The target was a Mor transcription activator domain-containing protein from Pseudomonadota.

Target sequence: MGMRKHLTAAEAAVLDAVLPAGLTDEMRDVALCLYEALALEDSRAGQQQPAGDWLADLQRLARMAALQLQHLAREKGGRAIYLAKGVAMYLSARDRQMCDRFTGNNYRQLAAEFDLTEMRVRQIVDAWQREQFTRRQGLLPGLD

Starting minibinder: SSRKDNLRRVLRRVGKLFGLKSDDIEELVDALLSSVGDVNTPESFFDAINKFVRYIKEYKRRQ

A model of the two together, with the target as the first chain:
């Protein structure tokens, strides 16, 4: 009936789960505004407990907003945004080789091969896998 | 439309992020919104934002 201006706290929390700590208020506000602009066009917006297909769609929109924020940061210049929770990450040549050799459960082997802790290997590989999953779902925008 | 209103709000924040003054932001936002058609999909929304970044860069080059 009236225009909805904001998502519920639960719907907004989906974005917060994707964004890294340490973003400036200005960058966080851009991401939130973008995410809300996309999500509020859906008639399912306004749920106190988003679930099922709506939650999945909110997660997709949140990842898209985070990736757009990353692009804006690159175009602005200065520091690159590090998105540790399943969004594209900068990978060193070593880390890329390690991710390419991941078989699904060989964390200990990779740790020994690359002289890292198993925890560090898990952090790098799991972040990379989340990004690959996002790409396979077609959630990443094409470049213009 | 509400979609262009939403886009305007996002563009204002992008302009501020890039360090533009409020008057310059409104001028560039108006120019961008006049240049785009419907923003019916997330892709068209992102395309508009990326076009706006190009407007900002051209504006700064002229300064």
């Amino acid at each position: 009936m009236g225009m909805r201006k904001h998502l519920t706290a639960a719907e907004a929390a989906v974005l917060d789960a994707v964004l890294p700590a340490g973003l400036t208020d200005e960058m966080r506000d851009v991401a939130l505004c973008l995410y809300e602009a996309l999500a509020l066009e859906d008639s399912r917006a306004g749920q106190q407990q988003p679930a099922g297909d709506w939650l999945a769609d909110l997660q997709r929109l949140a990842r898209m907003a985070a990736l757009q924020l990353q692009h804006l940061a690159r175009e602005k210049g200065g520091r690159a945004i590090y998105l540790a929770k399943g969004v594209a990450m900068y990978l060193s040549a070593r880390d890329r080789q390690m991710c390419d050799r991941f078989t699904g459960n060989n964390y200990r082997q990779l740790a020994a091969e690359f002289d890292l802790t198993e925890m560090r290997v898990r952090q790098i590989v799991d972040a990379w896998q989340r990004e690959q999953f996002t790409r396979r779902q077609g959630l990443l925008p094409g470049l213009d | 439309s509400s979609r262009k209103d939403n886009l305007r709000r996002v563009l204002r924040r992008v302009g501020k992020l890039f360090g533009l003054k409020s008057d310059d932001i409104e001028e560039l936002v108006d120019a961008l919104l006049s240049s785009v058609g419907d923003v019916n999909t997330p892709e068209s929304f992102f395309d508009a934002i990326n076009k706006f970044v190009r407007y900002i860069k051209e504006y700064k080059r002229r300064q």

All structures and binding effects described here were computed, not measured.

## Round 1: Val10 and Phe18

Leucine in place of Val10 and isoleucine in place of Phe18, both in the binder's first helix, made the modelled interaction much weaker than that of the starting design, the initial reference. Val10 had rested against target Cys33, and Phe18 against target Glu75 and Lys76. The variant could not be placed reliably, suggesting that hydrophobic character alone did not preserve the fit.

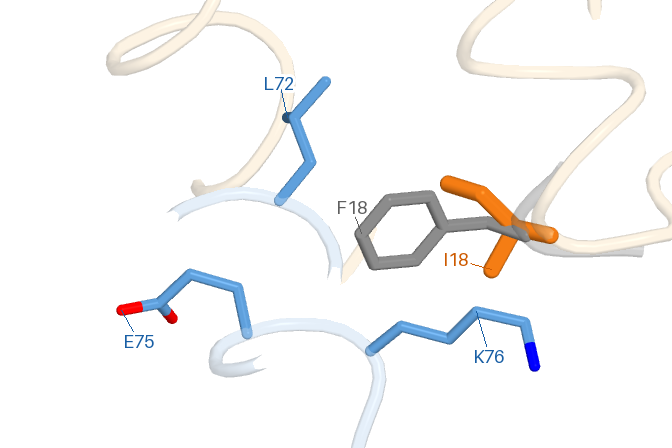
Isoleucine (orange) in place of Phe18 (gray), overlaid on the reference pose beside target Leu72, Glu75 and Lys76 (blue). Dashes in these pictures mark polar contacts in a single prediction; the description keeps to bonds found in a majority of the models.

## Round 2: Arg13 and Phe45

Asparagine in place of Arg13, with leucine in place of Phe45, was predicted to be severely damaging. Arg13 had formed a salt bridge with target Asp29, while Phe45, in the third helix, had covered target Leu34, Ala37 and Leu38. The binder shifted: Asn13 hydrogen-bonded to target Asp16 and lay against target Arg28, and Leu45 found no lasting partner.

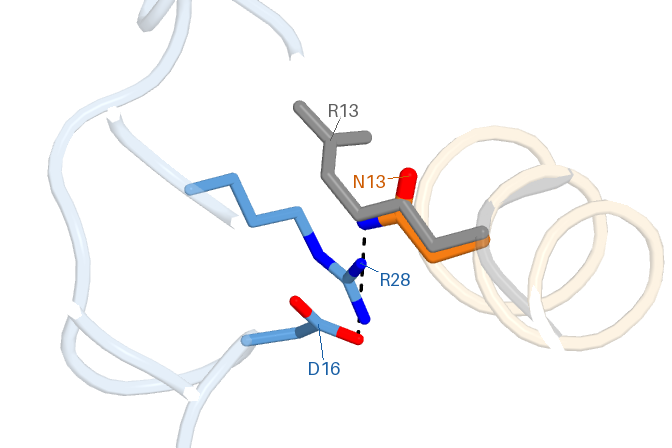
Asparagine in place of Arg13 near target Asp16 and Arg28, with the old binder overlaid on the new pose.

## Round 3: Lys16 and Ile49

With asparagine in place of Lys16 and lysine in place of Ile49, the design was far less likely to bind, by the model. Lys16 had only grazed target Glu26, and Ile49 target Leu34, Gln68 and Leu72. No dependable pose emerged, possibly because a charge was costly to bury beside those leucines.

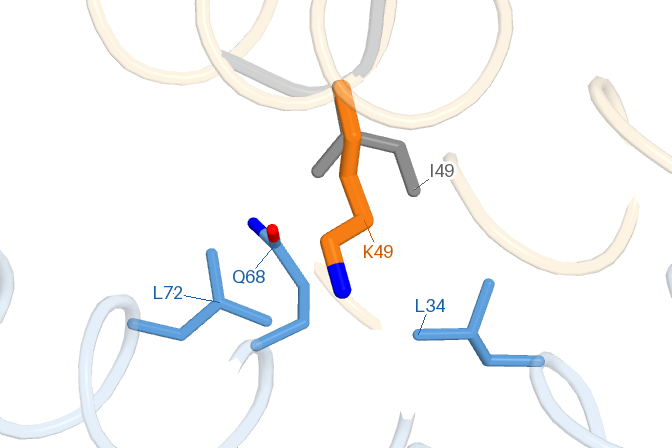
Lysine in place of Ile49, overlaid on the reference pose beside target Leu34, Gln68 and Leu72.

## Round 4: Phe18 and Asp47

The modelled interaction got weaker with leucine in place of Phe18 and valine in place of Asp47. Leu18 still met target Glu75 and Lys76, position 47 had no stable target contact in either form, and some contacts appeared elsewhere. The contacts left the decline unexplained.

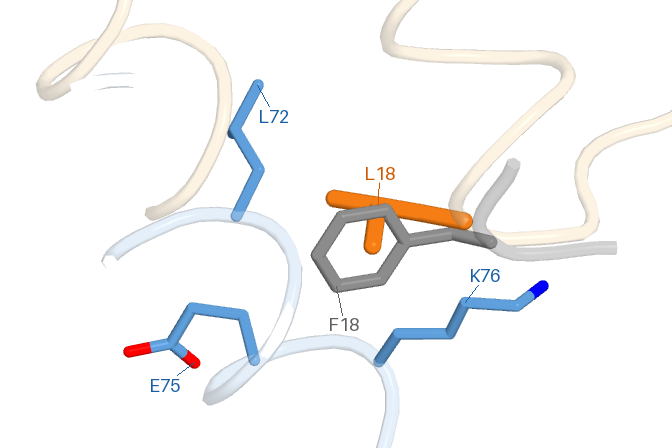
Leucine in place of Phe18 beside target Leu72, Glu75 and Lys76.

## Round 5: Val10 and Val14

Leucine in place of Val10 and methionine in place of Val14 greatly weakened the modelled interaction. These valines, a helical turn apart, had touched target Cys33 and Leu72 respectively. The variant's placement was uncertain; perhaps this face of the first helix lacked room for longer side chains.

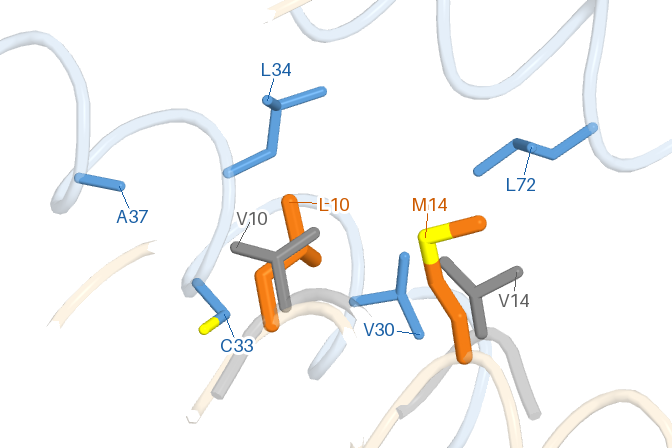
Leucine and methionine in place of Val10 and Val14, near target Cys33, Leu34 and Leu72.

## Round 6: Phe45 and Phe46

Putting leucine in place of Phe45 and isoleucine in place of Phe46 was predicted to be highly damaging. Together, the rings had covered target Leu34, Ala37, Leu38, Met64 and Gln68. The binder adopted another pose, with Leu45 skimming target Ala17 and Ile46 against target Ala10, Gln49, Pro50 and Leu55. The smaller pair probably filled the original, largely hydrophobic patch too poorly.

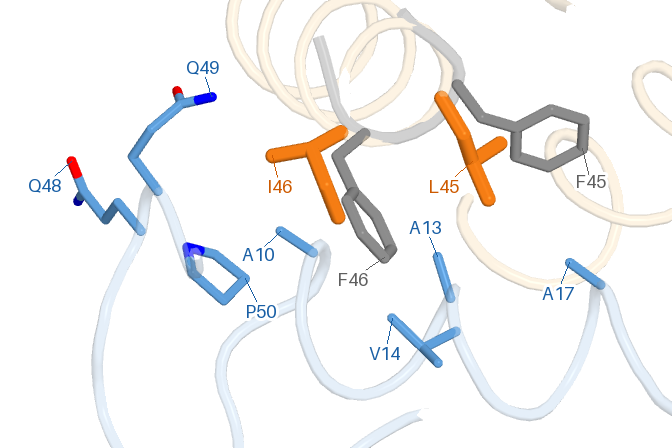
Leucine and isoleucine in place of Phe45 and Phe46 near target Ala10, Ala17, Gln49 and Pro50, with the old binder overlaid on the new pose.

## Round 7: Phe18 and Asp47

By the model, aspartate in place of Phe18 and arginine in place of Asp47 made binding far less likely. No trustworthy pose was found. Asp47 had not engaged the target, whereas the swap at 18 exchanged a broad ring beside target Glu75 for a short carboxylate, which may have both lost packing and added repulsion.

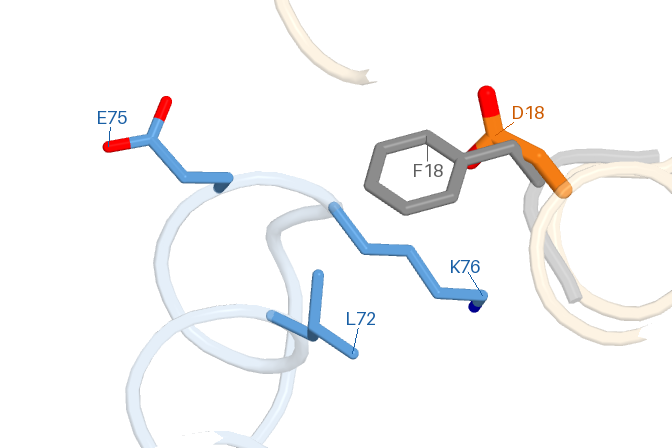
Aspartate in place of Phe18, overlaid on the reference pose beside target Leu72, Glu75 and Lys76.

## Round 8: Arg13 and Phe18

Leucine in place of Arg13, combined with tyrosine in place of Phe18, left the modelled interaction much weaker. Leu13 lay against target Asp29, Val30 and Cys33 but could form no salt bridge. Tyr18 hydrogen-bonded to the backbone of target Leu72 and kept its contact with Lys76, though not Glu75. Binder Leu17 also lost its backbone hydrogen bond to target Glu26. The new contacts apparently did not repay these losses.

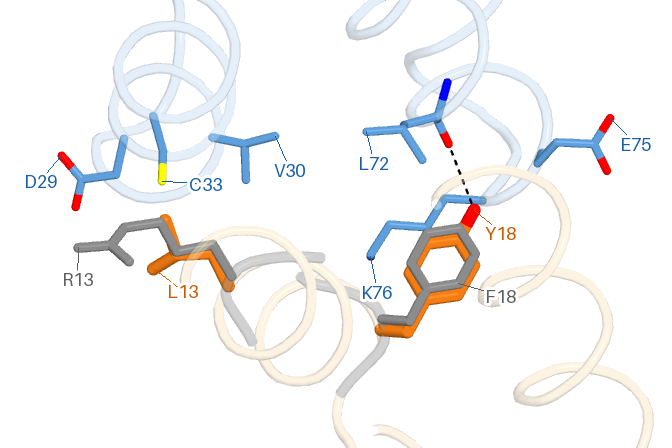
Leucine and tyrosine in place of Arg13 and Phe18, near target Asp29, Cys33, Leu72 and Lys76.

## Round 9: Asn6 and Ile49

Arginine in place of Asn6 and valine in place of Ile49 were together predicted to be damaging. Early in the first helix, Arg6 turned a hydrogen bond to target Glu41 into a salt bridge and reached target Leu40 as well as Ala37. Val49 settled against target Gln68. These apparent gains did not explain the outcome.

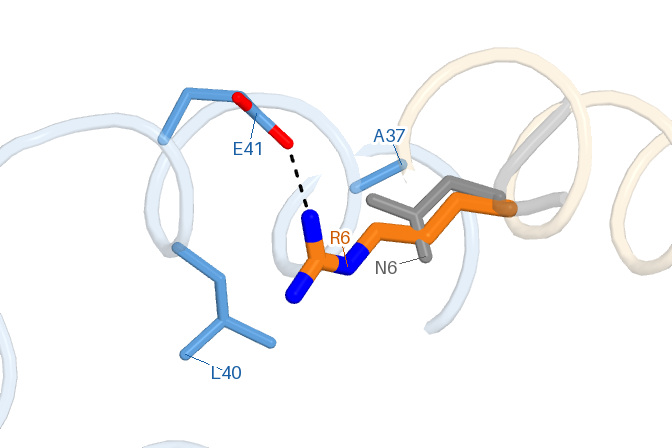
Arginine in place of Asn6 beside target Ala37, Leu40 and Glu41.

## Round 10: Leu17 and Pro42

A design with phenylalanine in place of Leu17 and lysine in place of Pro42 was much less likely to bind, by the model. Leu17 had contacted target Glu26, Val30 and Lys76; Pro42, in the third helix, had sat against target Leu38 and Met64. The variant lacked a convincing pose. Lysine may have suited that nonpolar spot badly, although neither swap was tested alone.

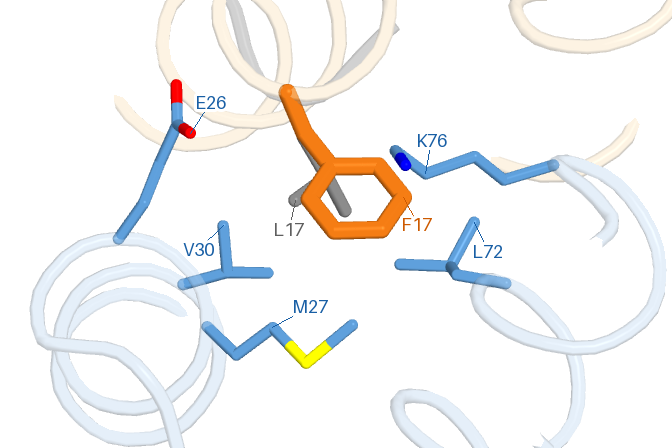
Phenylalanine in place of Leu17, overlaid on the reference pose beside target Glu26, Val30 and Lys76.

## Round 11: Arg13 and Phe46

With lysine in place of Arg13 and leucine in place of Phe46, the modelled interaction got stronger, and this design became the reference. Lys13 preserved the salt bridge to target Asp29. Leu46 touched target Leu34 and Gln68 but not Leu38 or Met64. Binder Ile49 now also reached target Leu34, and binder Arg9 met target Arg4 despite their like charges. Keeping charge and hydrophobicity while trimming bulk may have eased the fit, but neither swap could be credited separately.

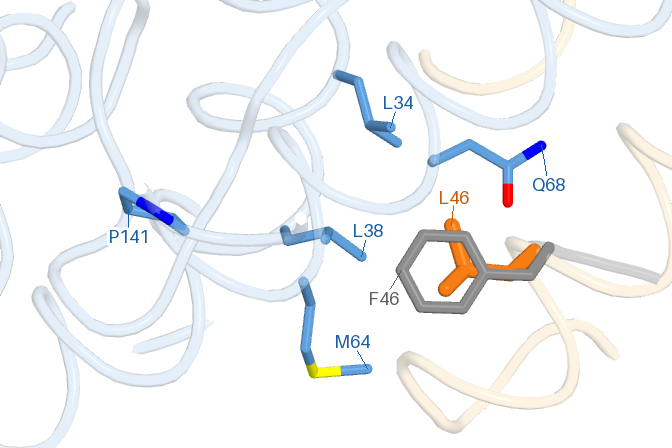
Leucine in place of Phe46 near target Leu34, Leu38, Met64 and Gln68.

## Round 12: Ser2 and Leu17

Proline in place of Ser2, with tryptophan in place of Leu17, was predicted to be tolerated, without clear gain, so the reference stayed. Trp17 lacked leucine's backbone hydrogen bond but kept its packing partners and extended to target Met27, Leu69, Leu72 and Ala73. Position 2 made no lasting target contact, and binder Arg9 left target Arg4. The indole evidently had room, though broader contact did not guarantee a benefit.

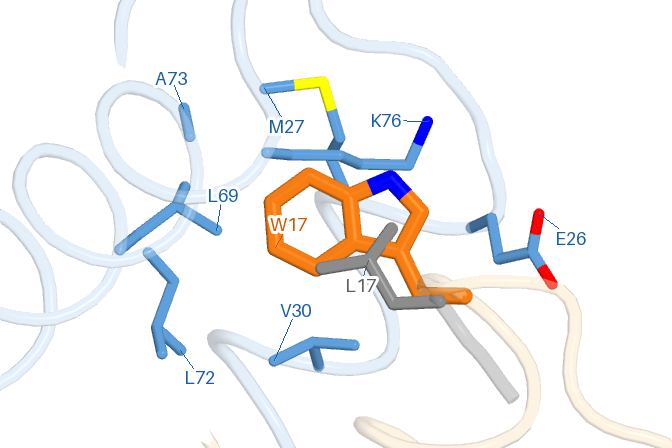
Tryptophan in place of Leu17 among target Glu26, Met27, Val30, Leu69, Leu72, Ala73 and Lys76.

## Round 13: Arg3 and Leu32

Alanine in place of Arg3 and phenylalanine in place of Leu32 weakened the modelled interaction. Arg3, near the start of the first helix, had formed a salt bridge with target Glu41, which the short, neutral alanine hardly reached. Position 32, in the second helix, engaged the target in neither form, so the lost charge pair seemed the likelier cause.

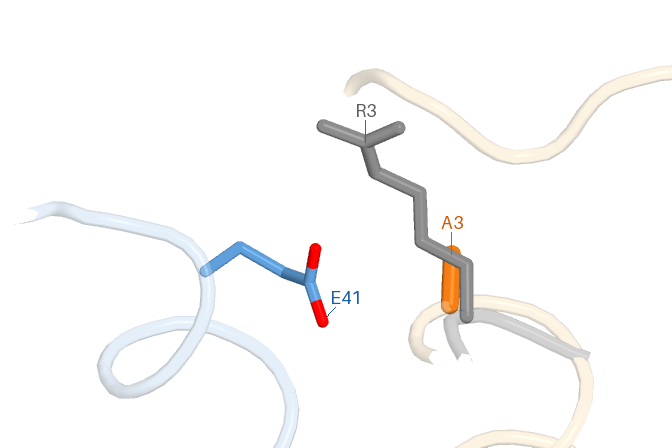
Alanine in place of Arg3 beside target Glu41.

## Round 14: Leu17 and Lys60

Tryptophan in place of Leu17, now with glutamine in place of Lys60, was predicted to be advantageous, and both swaps entered the reference. Trp17 again spanned two target helices, from Met27 and Val30 to Leu69, Leu72 and Ala73. Position 60, in the third helix, had no steady partner on the target before or after, but binder Lys57 gained a hydrogen bond to the backbone of target Glu75. Burying the indole plausibly helped, yet round 12 suggested that the accompanying swap mattered too.

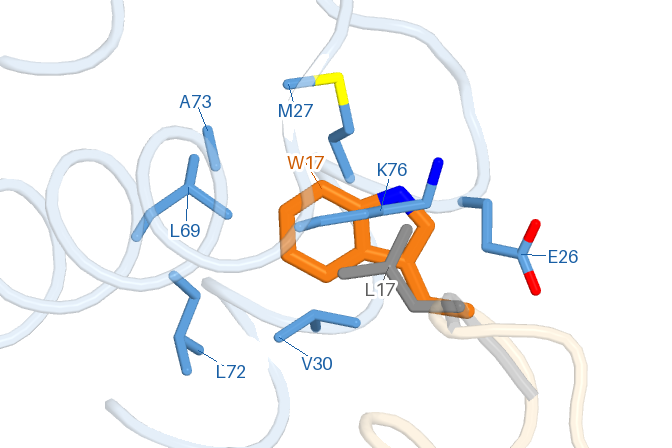
Tryptophan in place of Leu17 beside target Met27, Val30, Leu69, Leu72 and Ala73.

## Round 15: Ser2 and Arg3

Binding became less likely, by the model, with proline in place of Ser2 and alanine in place of Arg3. Serine and proline alike only brushed target Glu41, while Ala3 again forfeited the salt bridge to it. Binder Ile49 also parted from target Leu34. Together with round 13, this pointed to a useful role for Arg3.

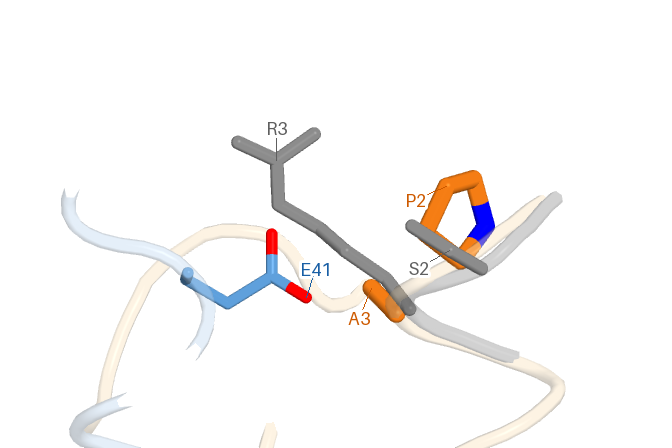
Proline and alanine in place of Ser2 and Arg3 near target Glu41, with the old binder overlaid on the new pose.

## Round 16: Lys13 and Lys16

Glutamate in place of Lys13 and aspartate in place of Lys16 made the modelled interaction far weaker. Glu13 lay against target Asp29, Val30 and Cys33, but like charges now faced each other where the salt bridge had been. Asp16 lost lysine's faint contact with target Glu26. Repulsion from this acidic stretch was a likely explanation.

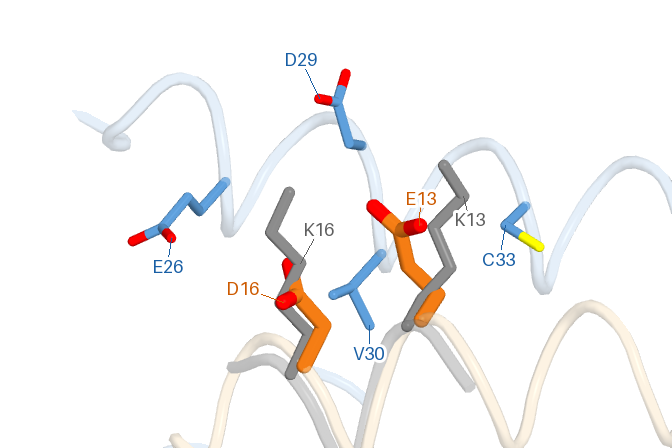
Glutamate and aspartate in place of Lys13 and Lys16, near target Glu26, Asp29, Val30 and Cys33.

## What the predictions favored

The best design came from round 14 and had a stronger modelled interaction than the start. It carried lysine in place of Arg13, tryptophan in place of Leu17, leucine in place of Phe46 and glutamine in place of Lys60.

Final sequence: SSRKDNLRRVLRKVGKWFGLKSDDIEELVDALLSSVGDVNTPESFLDAINKFVRYIKEYQRRQ

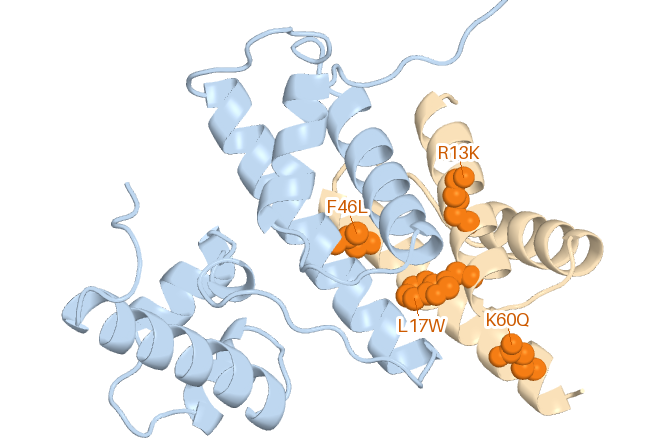
The final complex, with the target pale blue, the binder pale orange and side chains that differ from the start as orange spheres.

The binder's first and third helices carried the interface, though paired swaps left each position's preference an inference. The predictions favored positive side chains at binder positions 3 and 13, opposite target Glu41 and Asp29. They favored a shaped hydrophobic face: small valines at 10 and 14, tryptophan at 17 (accompanied by Gln60), phenylalanine at 18, and Pro42, Phe45, Leu46 and Ile49 over the patch around target Leu34 and Met64. Binder Asn6, along with the untested Asn50 and Lys57, supplied polar links to target Glu41, Gln68 and Glu75 respectively.

The predictions argued against neutral residues at 3 or 13, acids facing target Glu26 and Asp29, charges at 18, 42 or 49, enlarging the valines, and giving up phenylalanine at 18 or 45.